# Editing a minibinder against a LytTR family protein

The target was a LytTR family DNA-binding domain-containing protein from Lactobacillales, possibly just one domain of it. All structures and outcomes here came from computation, and none was checked at the bench.

Target sequence: MKINYLWDSGYKADEIGIQANPVNKKFIHGAEKFLVQVPQLEIINPKNERRKKLSYSQIQSIEAMNHLSKLYTTSHELYYVRGRLKELEYLSEYGIIRINNSIMLNLKEVKGFKNGTYSRLEVLTKDGQIHLVSRHYAKRIKEELI

Starting design: DEDDEELELTLDELRELFRIMNALFADRRARGIEVTDDDFLYGLTARGARELRRWAREQARRAA

A model of the two together, with the target as the first chain:
């Protein structure tokens, strides 16, 4: 496969144009994952302190600790991630939202919500946990869900 | 047993309730009625949610 480069400032900084014969369409689609950064988070194995990458889709929840946060995977494994929840709030663009001061939760792991007489919104997870959604974050969730 | 006062929603139902809530609050603001955090919290009660859904059904009938 010959590769010719054509640099064109008409593209945005985050944009790549690919010109190729249509017979290579399937090969190029198979290769595009090397050109597009897959959203991944660096995590730390608590047993051996080794680092690895985790896809955002494998995140169940993130729990506040100290300068590190606890990360629970969808397979119920515990890892550490560097940063406090405040520093991880960018994950909200990927459906991993902050629900209170202590917890970020992946919306794909949500079974449902309930609210009682004290106006406390609670989230129920698919694995059977119940977490309180604070009033502050309930308002933010409204803006993020619409 | 007071289960009648508890609101239970799926993610999709909560999303729809929030959409209705925003529409009602926009209507109130257009009429010069203040909307507060207490209005938001009331909308998350079982009674408040029923009132929001009734309002939405009324709006849909008026638009038909």

Below, edits are always the binder's; residues numbered above 100 are the target's, and the rest are the binder's unless marked.

The 64-residue binder laid a short strand alongside the target's, with Leu7 and Leu9 hydrogen-bonding backbone to backbone with Asn115 and Phe113. Its first helix covered Phe113 and the Ile141–Ile146 stretch, while its second met Arg135, Ala138, Lys139 and Lys142. Each variant was built on the best design so far, and only improvements were carried forward.

## Variant 1

p.Leu7Asn and p.Leu44Thr changed residues with backbone hydrogen bonds to Asn115; p.Leu11Met changed one resting against Phe113 and Leu145. Predicted binding worsened. Those contacts survived and Met11 added Val110, so the contacts did not explain the decline.

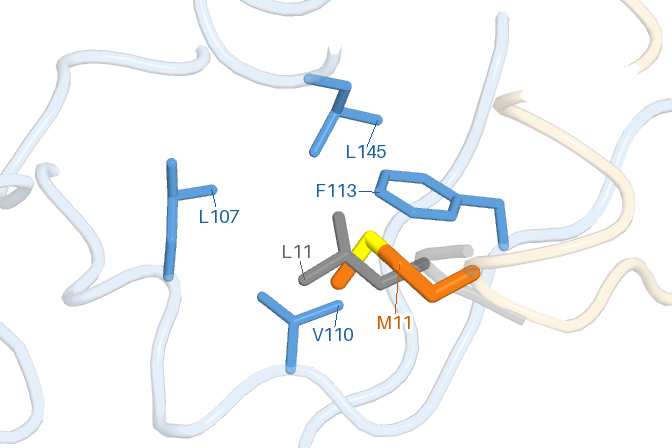
p.Leu11Met near target Val110, Phe113 and Leu145, with the old side chain gray, the new orange and target residues blue. Throughout, dashed lines are the polar contacts of just the one model drawn; a bond that most other predictions lack is treated as absent in the text.

## Variant 2

p.Leu9Phe altered the strand residue paired with Phe113, and p.Phe18Leu removed a ring touching Ile141, Lys142, Leu145 and Ile146. Modelled recognition deteriorated sharply, leaving no reliable binding position. Leucine may have covered that greasy patch poorly, though either edit could have been responsible.

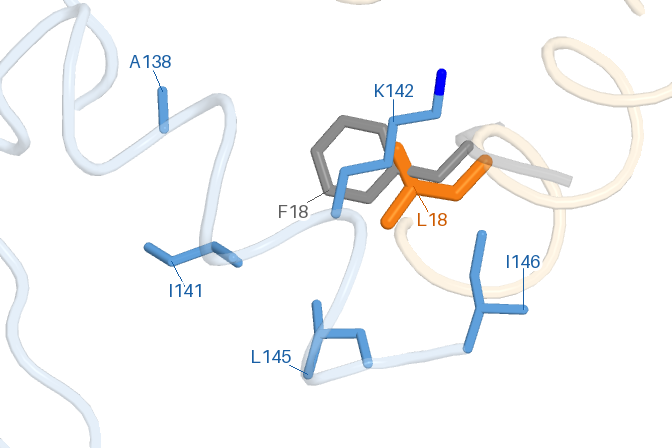
p.Phe18Leu near target Ile141, Lys142, Leu145 and Ile146.

## Variant 3

p.Phe18Ser removed the same ring, and p.Asp37Ser the salt bridge to Lys139. This binder was predicted to fall far short of the starting design and could not be placed with confidence. Small, neutral serine probably replaced neither the hydrophobic surface nor the charge.

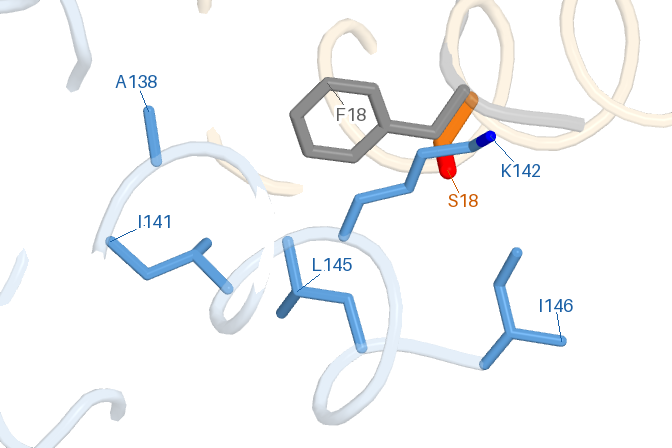
p.Phe18Ser near target Ile141, Lys142, Leu145 and Ile146.

## Variant 4

p.Glu8Gln changed a residue lying against Lys114. p.Arg15Leu replaced one that touched Leu145 and hydrogen-bonded to its backbone. Together they favored predicted binding, and this became the best design so far.

Gln8 only grazed Phe113 and Lys114, as Leu15 did Ile141, Leu145 and Ile146. Met21 and Asn22 settled against Lys142, while Leu11 and Phe18 lost Leu145. Leucine plausibly suited these nonpolar surroundings better than charged arginine, but neither edit was tried alone.

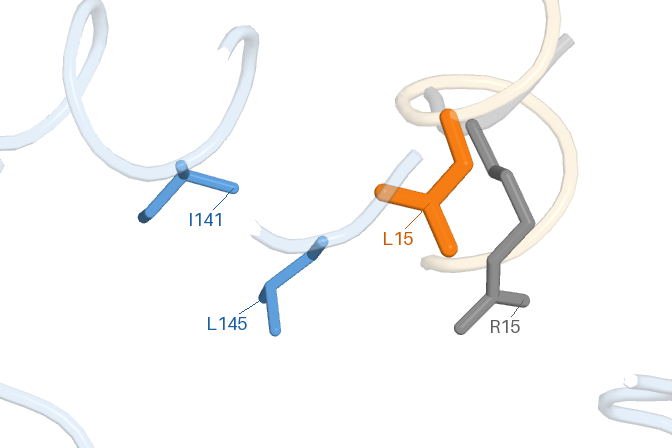
p.Arg15Leu near target Ile141 and Leu145.

## Variant 5

p.Glu6Pro removed a salt bridge to Lys114, p.Asn22Asp changed a hydrogen-bond partner of Lys142, and p.Leu41Phe enlarged a residue touching Arg135. The modelled hold was essentially unchanged, so the edits were not kept. Pro6 merely brushed Asn115, Asp22 formed a salt bridge with Lys142, and Phe41 reached Lys139 as well as Arg135. Gains and losses may have cancelled.

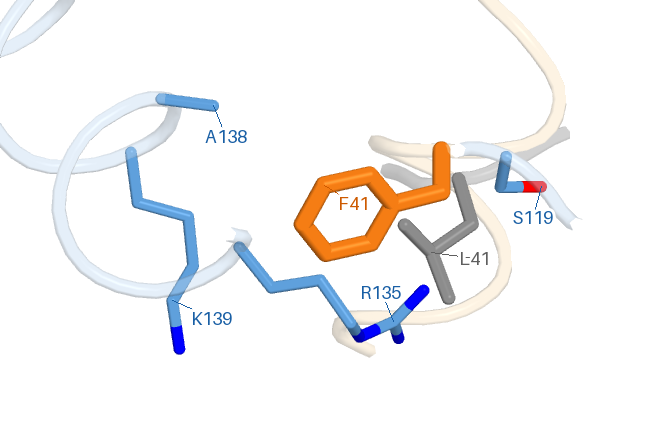
p.Leu41Phe near target Arg135, Ala138 and Lys139.

## Variant 6

p.Leu11Phe changed the residue now against Leu107 and Phe113, and p.Leu41Lys the one against Arg135. For predicted binding, the pair was very harmful, and no dependable complex emerged. The ring may have crowded its site, and Arg135 and Lys139 could have repelled the lysine.

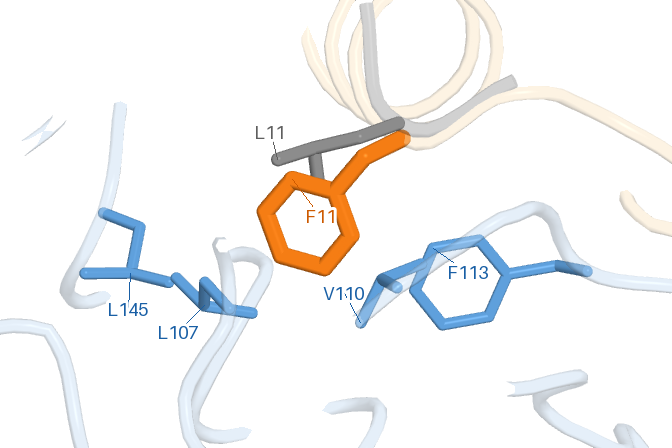
p.Leu11Phe, overlaid on the earlier design's pose, near target Leu107 and Phe113.

## Variant 7

p.Leu7Met and p.Leu9Phe changed the strand's partners for Asn115 and Phe113, and p.Leu11Met the contact with Leu107 and Phe113. Computed binding worsened greatly, and placement was uncertain. All three stayed hydrophobic, suggesting that shape also mattered here.

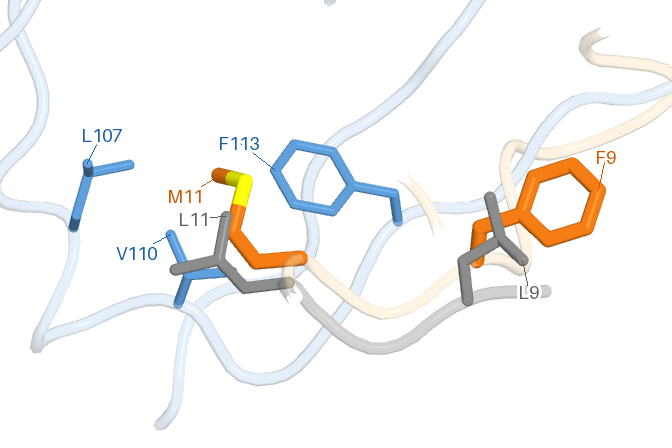
p.Leu11Met and p.Leu9Phe, overlaid on the earlier design's pose, near target Leu107, Val110 and Phe113.

## Variant 8

p.Leu7Ser and p.Leu9Ile changed the same strand pair, while p.Phe18Ile removed the ring against Ile141, Lys142 and Ile146. Predicted recognition deteriorated severely, without a trustworthy pose. Isoleucine, branched close to the backbone, may have filled neither position as the originals had.

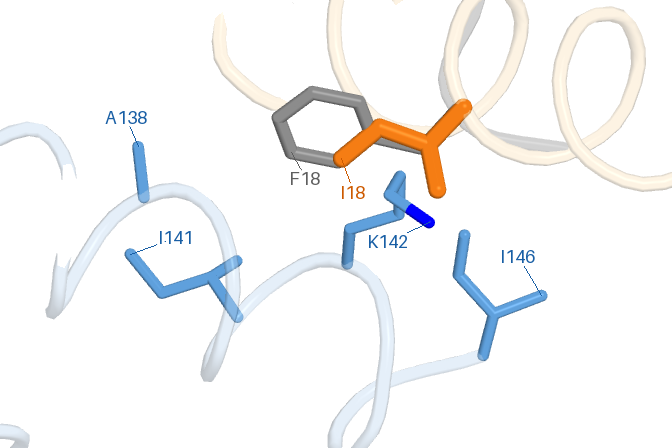
p.Phe18Ile, overlaid on the earlier design's pose, near target Ile141, Lys142 and Ile146.

## Variant 9

p.Leu15Phe enlarged a residue grazing Ile141, Leu145 and Ile146; p.Leu44Met changed one backbone-bonded to Asn115. This binder was predicted to underperform the best design so far. Phe15 leaned on Ile146, and Met44 kept its bond and reached Leu121. The added contacts did not account for the loss.

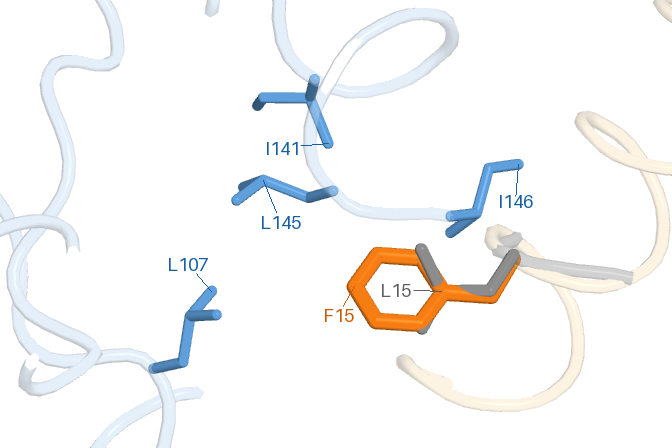
p.Leu15Phe near target Ile141, Leu145 and Ile146.

## Variant 10

p.Leu9Ser changed Phe113's strand partner, and p.Thr45Leu a loop residue skimming Asn115 and Ser119. The edits strongly disfavored modelled binding, and the binder found no convincing position. Serine can make the same backbone bonds, so leucine's side chain may have mattered, unless the loop edit was responsible.

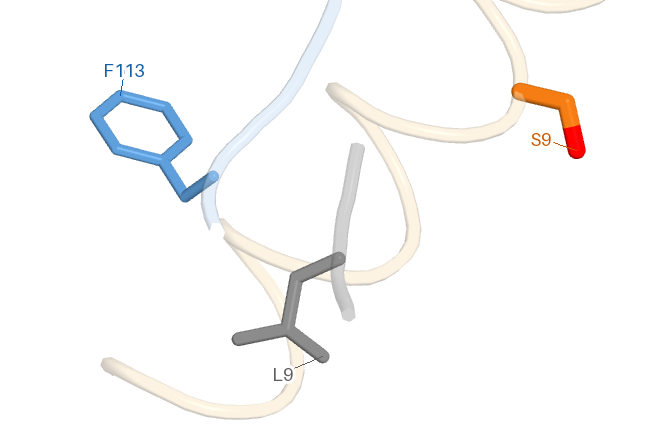
p.Leu9Ser, overlaid on the earlier design's pose, near target Phe113.

## Variant 11

p.Gln8Glu restored the original residue where glutamine grazed Phe113 and Lys114. p.Arg53Glu reversed a third-helix charge with no lasting target contact. The predicted hold loosened. Glu8 made the same faint contacts and Glu53 stayed clear of the target, leaving the cause unexplained.

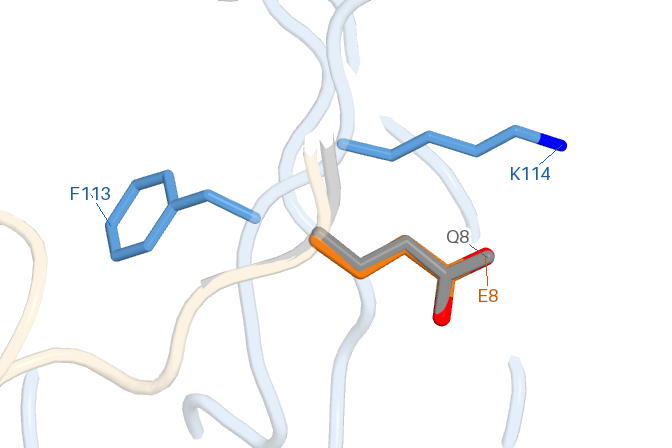
p.Gln8Glu near target Phe113 and Lys114.

## Variant 12

p.Glu6Leu and p.Asp37Asn removed the salt bridges to Lys114 and Lys139, and p.Leu44Phe enlarged the residue bonded to Asn115. The combination was highly harmful to computed binding, with no credible docking. Asparagine nearly matches aspartate in shape, so lost charge was one plausible cause.

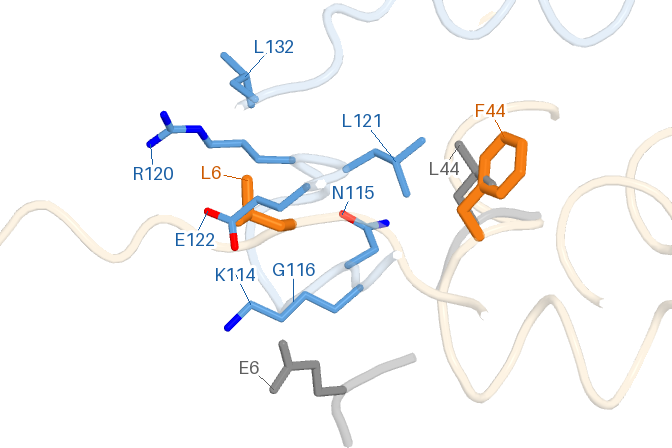
p.Glu6Leu and p.Leu44Phe, overlaid on the earlier design's pose, near target Lys114, Asn115 and Leu121.

## Variant 13

p.Glu6Met removed the Lys114 salt bridge, p.Gln8Ala trimmed a light contact with Phe113 and Lys114, and p.Leu14Asn replaced a residue against Phe113. Predicted binding worsened drastically, and the pose was unresolved. A polar amide probably made a poor neighbor for that aromatic ring.

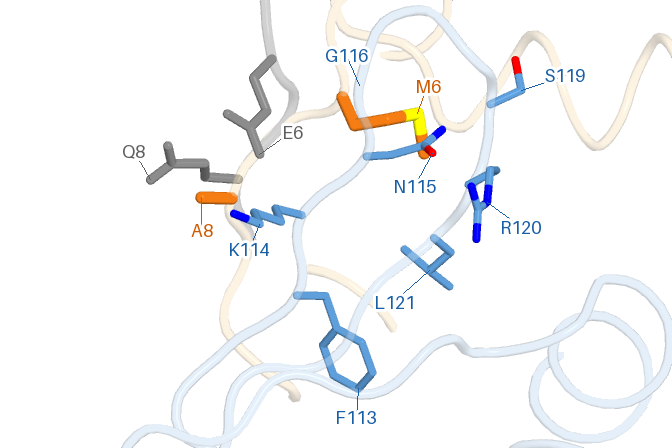
p.Glu6Met and p.Gln8Ala, overlaid on the earlier design's pose, near target Phe113, Lys114 and Asn115.

## Variant 14

p.Leu7Ala shortened Asn115's strand partner, p.Phe18Ile removed the ring against Ile141, Lys142 and Ile146, and p.Asp37Ala removed the Lys139 salt bridge. Modelled recognition deteriorated steeply, with no reliable placement. Both helices may have lost an anchor at once.

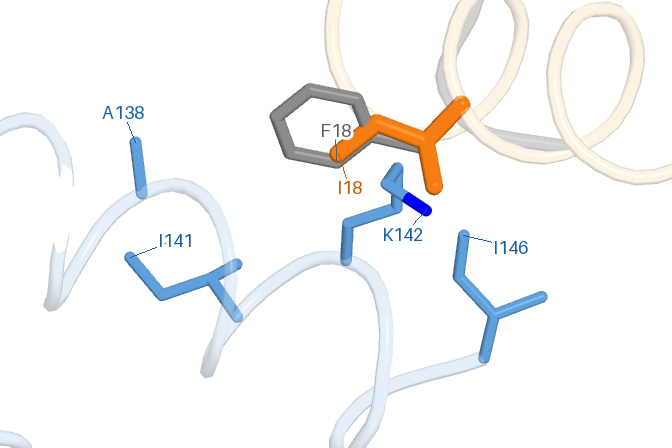
p.Phe18Ile, overlaid on the earlier design's pose, near target Ala138, Ile141, Lys142 and Ile146.

## Variant 15

p.Glu6Asp shortened the acid paired with Lys114, p.Asp12Glu lengthened one hydrogen-bonded to the target's Ser9, and p.Leu14Phe enlarged a contact with Phe113. This binder was predicted to trail the best design so far badly, and its position was doubtful. Every charge was preserved, pointing toward altered reach or crowding.

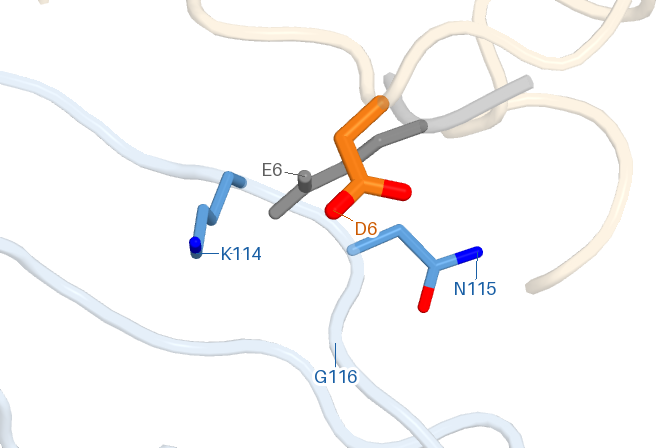
p.Glu6Asp near target Lys114, Asn115 and Gly116.

## Variant 16

p.Glu6Pro removed the Lys114 salt bridge, p.Gln8Glu changed the light contact with Phe113 and Lys114, and p.Leu41Phe enlarged the residue against Arg135. These edits favored predicted binding, making this the best design so far.

Pro6 and Glu8 both rested on Lys114, Phe41 spanned Arg135 and Lys139, and Leu15 closed onto Leu145 and Ile146. Met21 and Asn22 no longer pressed against Lys142. Proline may have stiffened the loop, while the ring offered a broad face to two long basic side chains. Variant 5 shared those two edits without gaining, so the combination seemed to matter, perhaps because Glu8 kept an acid near Lys114.

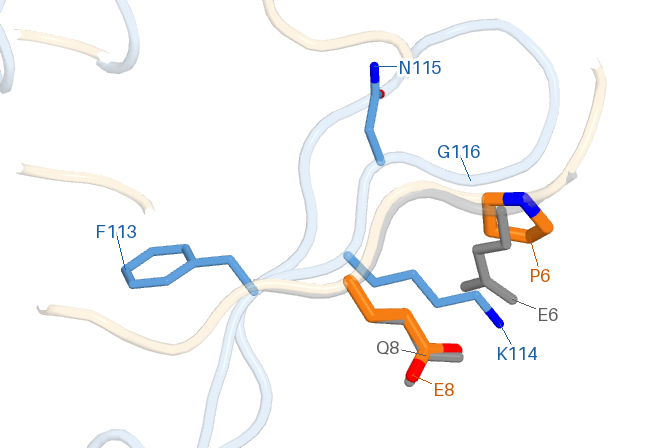
p.Glu6Pro and p.Gln8Glu near target Phe113, Lys114 and Asn115.

## Variant 17

p.Asn22Asp changed the hydrogen-bond partner of Lys142, and p.Trp55Phe a third-helix residue without steady target contact. The computed hold stayed about the same, and neither edit was kept. Asp22 again formed a salt bridge, while Phe55 remained off the interface. Either polar partner apparently satisfied Lys142.

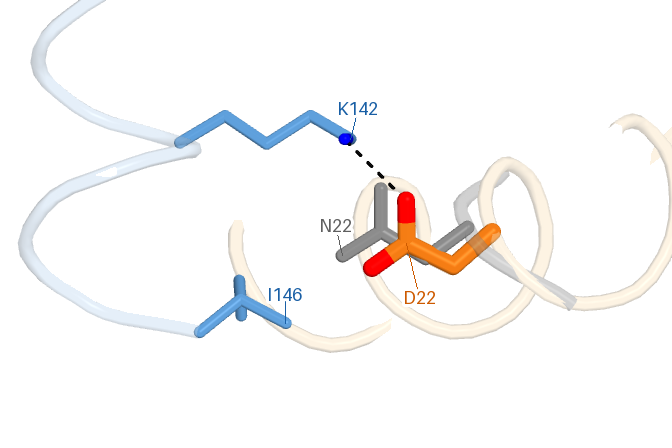
p.Asn22Asp near target Lys142 and Ile146.

## Variant 18

p.Pro6Ile changed a contact with Lys114, p.Arg19Glu one with Ile146, and p.Asp37Glu lengthened the acid bridging to Lys139. For predicted binding, this was severely harmful, and no well-defined complex formed. The salt bridge may have needed aspartate's exact length, though the other edits clouded that reading.

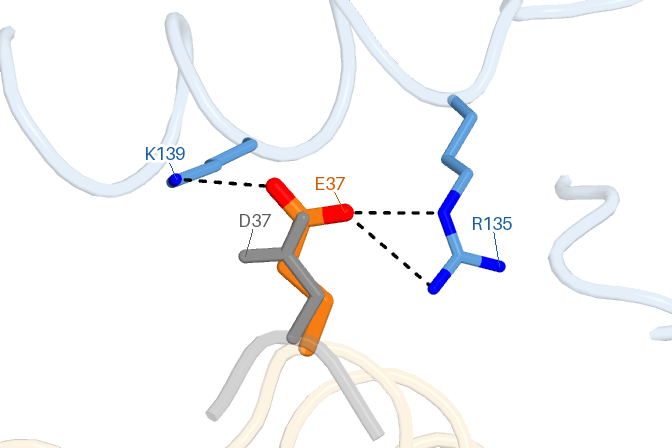
p.Asp37Glu near target Arg135 and Lys139.

## Variant 19

p.Leu9Phe changed Phe113's strand partner, and p.Leu11Pro the residue against Leu107 and Phe113. Modelled binding worsened greatly. Phe9 kept its backbone bond and added packing against Phe113, while Pro11 traded Leu107 for Val110. Those contacts hardly explained so large a drop; the ring or the proline may have strained the strand-to-helix junction.

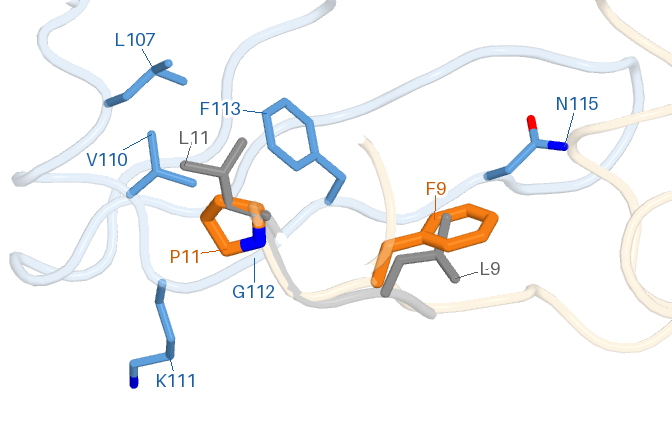
p.Leu11Pro and p.Leu9Phe near target Leu107, Val110 and Phe113.

## What this target wants from a binder

Variant 16 was the overall best, with a confidently modelled interface and better predicted binding than the start. Its net edits were p.Glu6Pro, p.Arg15Leu and p.Leu41Phe.

Final design: DEDDEPLELTLDELLELFRIMNALFADRRARGIEVTDDDFFYGLTARGARELRRWAREQARRAA

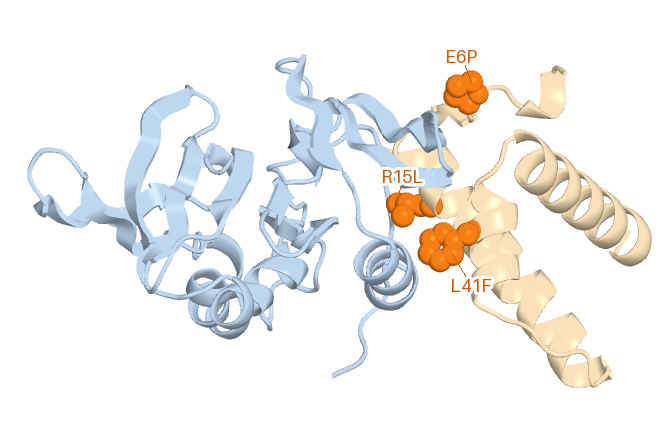
The whole final complex, target pale blue and binder pale orange, with side chains that differ from the start as orange spheres.

Because edits always came in groups, lessons about single positions remain inferences. The predictions favored a strand paired with Phe113 and Asn115 through Leu9 and Leu7, with Pro6 and Glu8 beside Lys114 and Leu44 backbone-bonded to Asn115. On the hydrophobic surface, they favored leucines at 11 and 14 against Phe113, leucine at 15 against Leu145 and Ile146, and phenylalanine at 18 against Lys142 and Ile146.

The target's basic helix was best matched by a short acid, Asp37, for Lys139, and by aromatic rings at 41 and the unedited position 40. Either asparagine or aspartate served at 22.

The predictions argued most strongly against replacing Leu9, Leu14, Phe18 or Asp37, since every variant that did so fared far worse. They also discouraged changing Leu7, Leu11 or Leu44, placing a positive charge at 41, and adding bulk merely to gain contacts.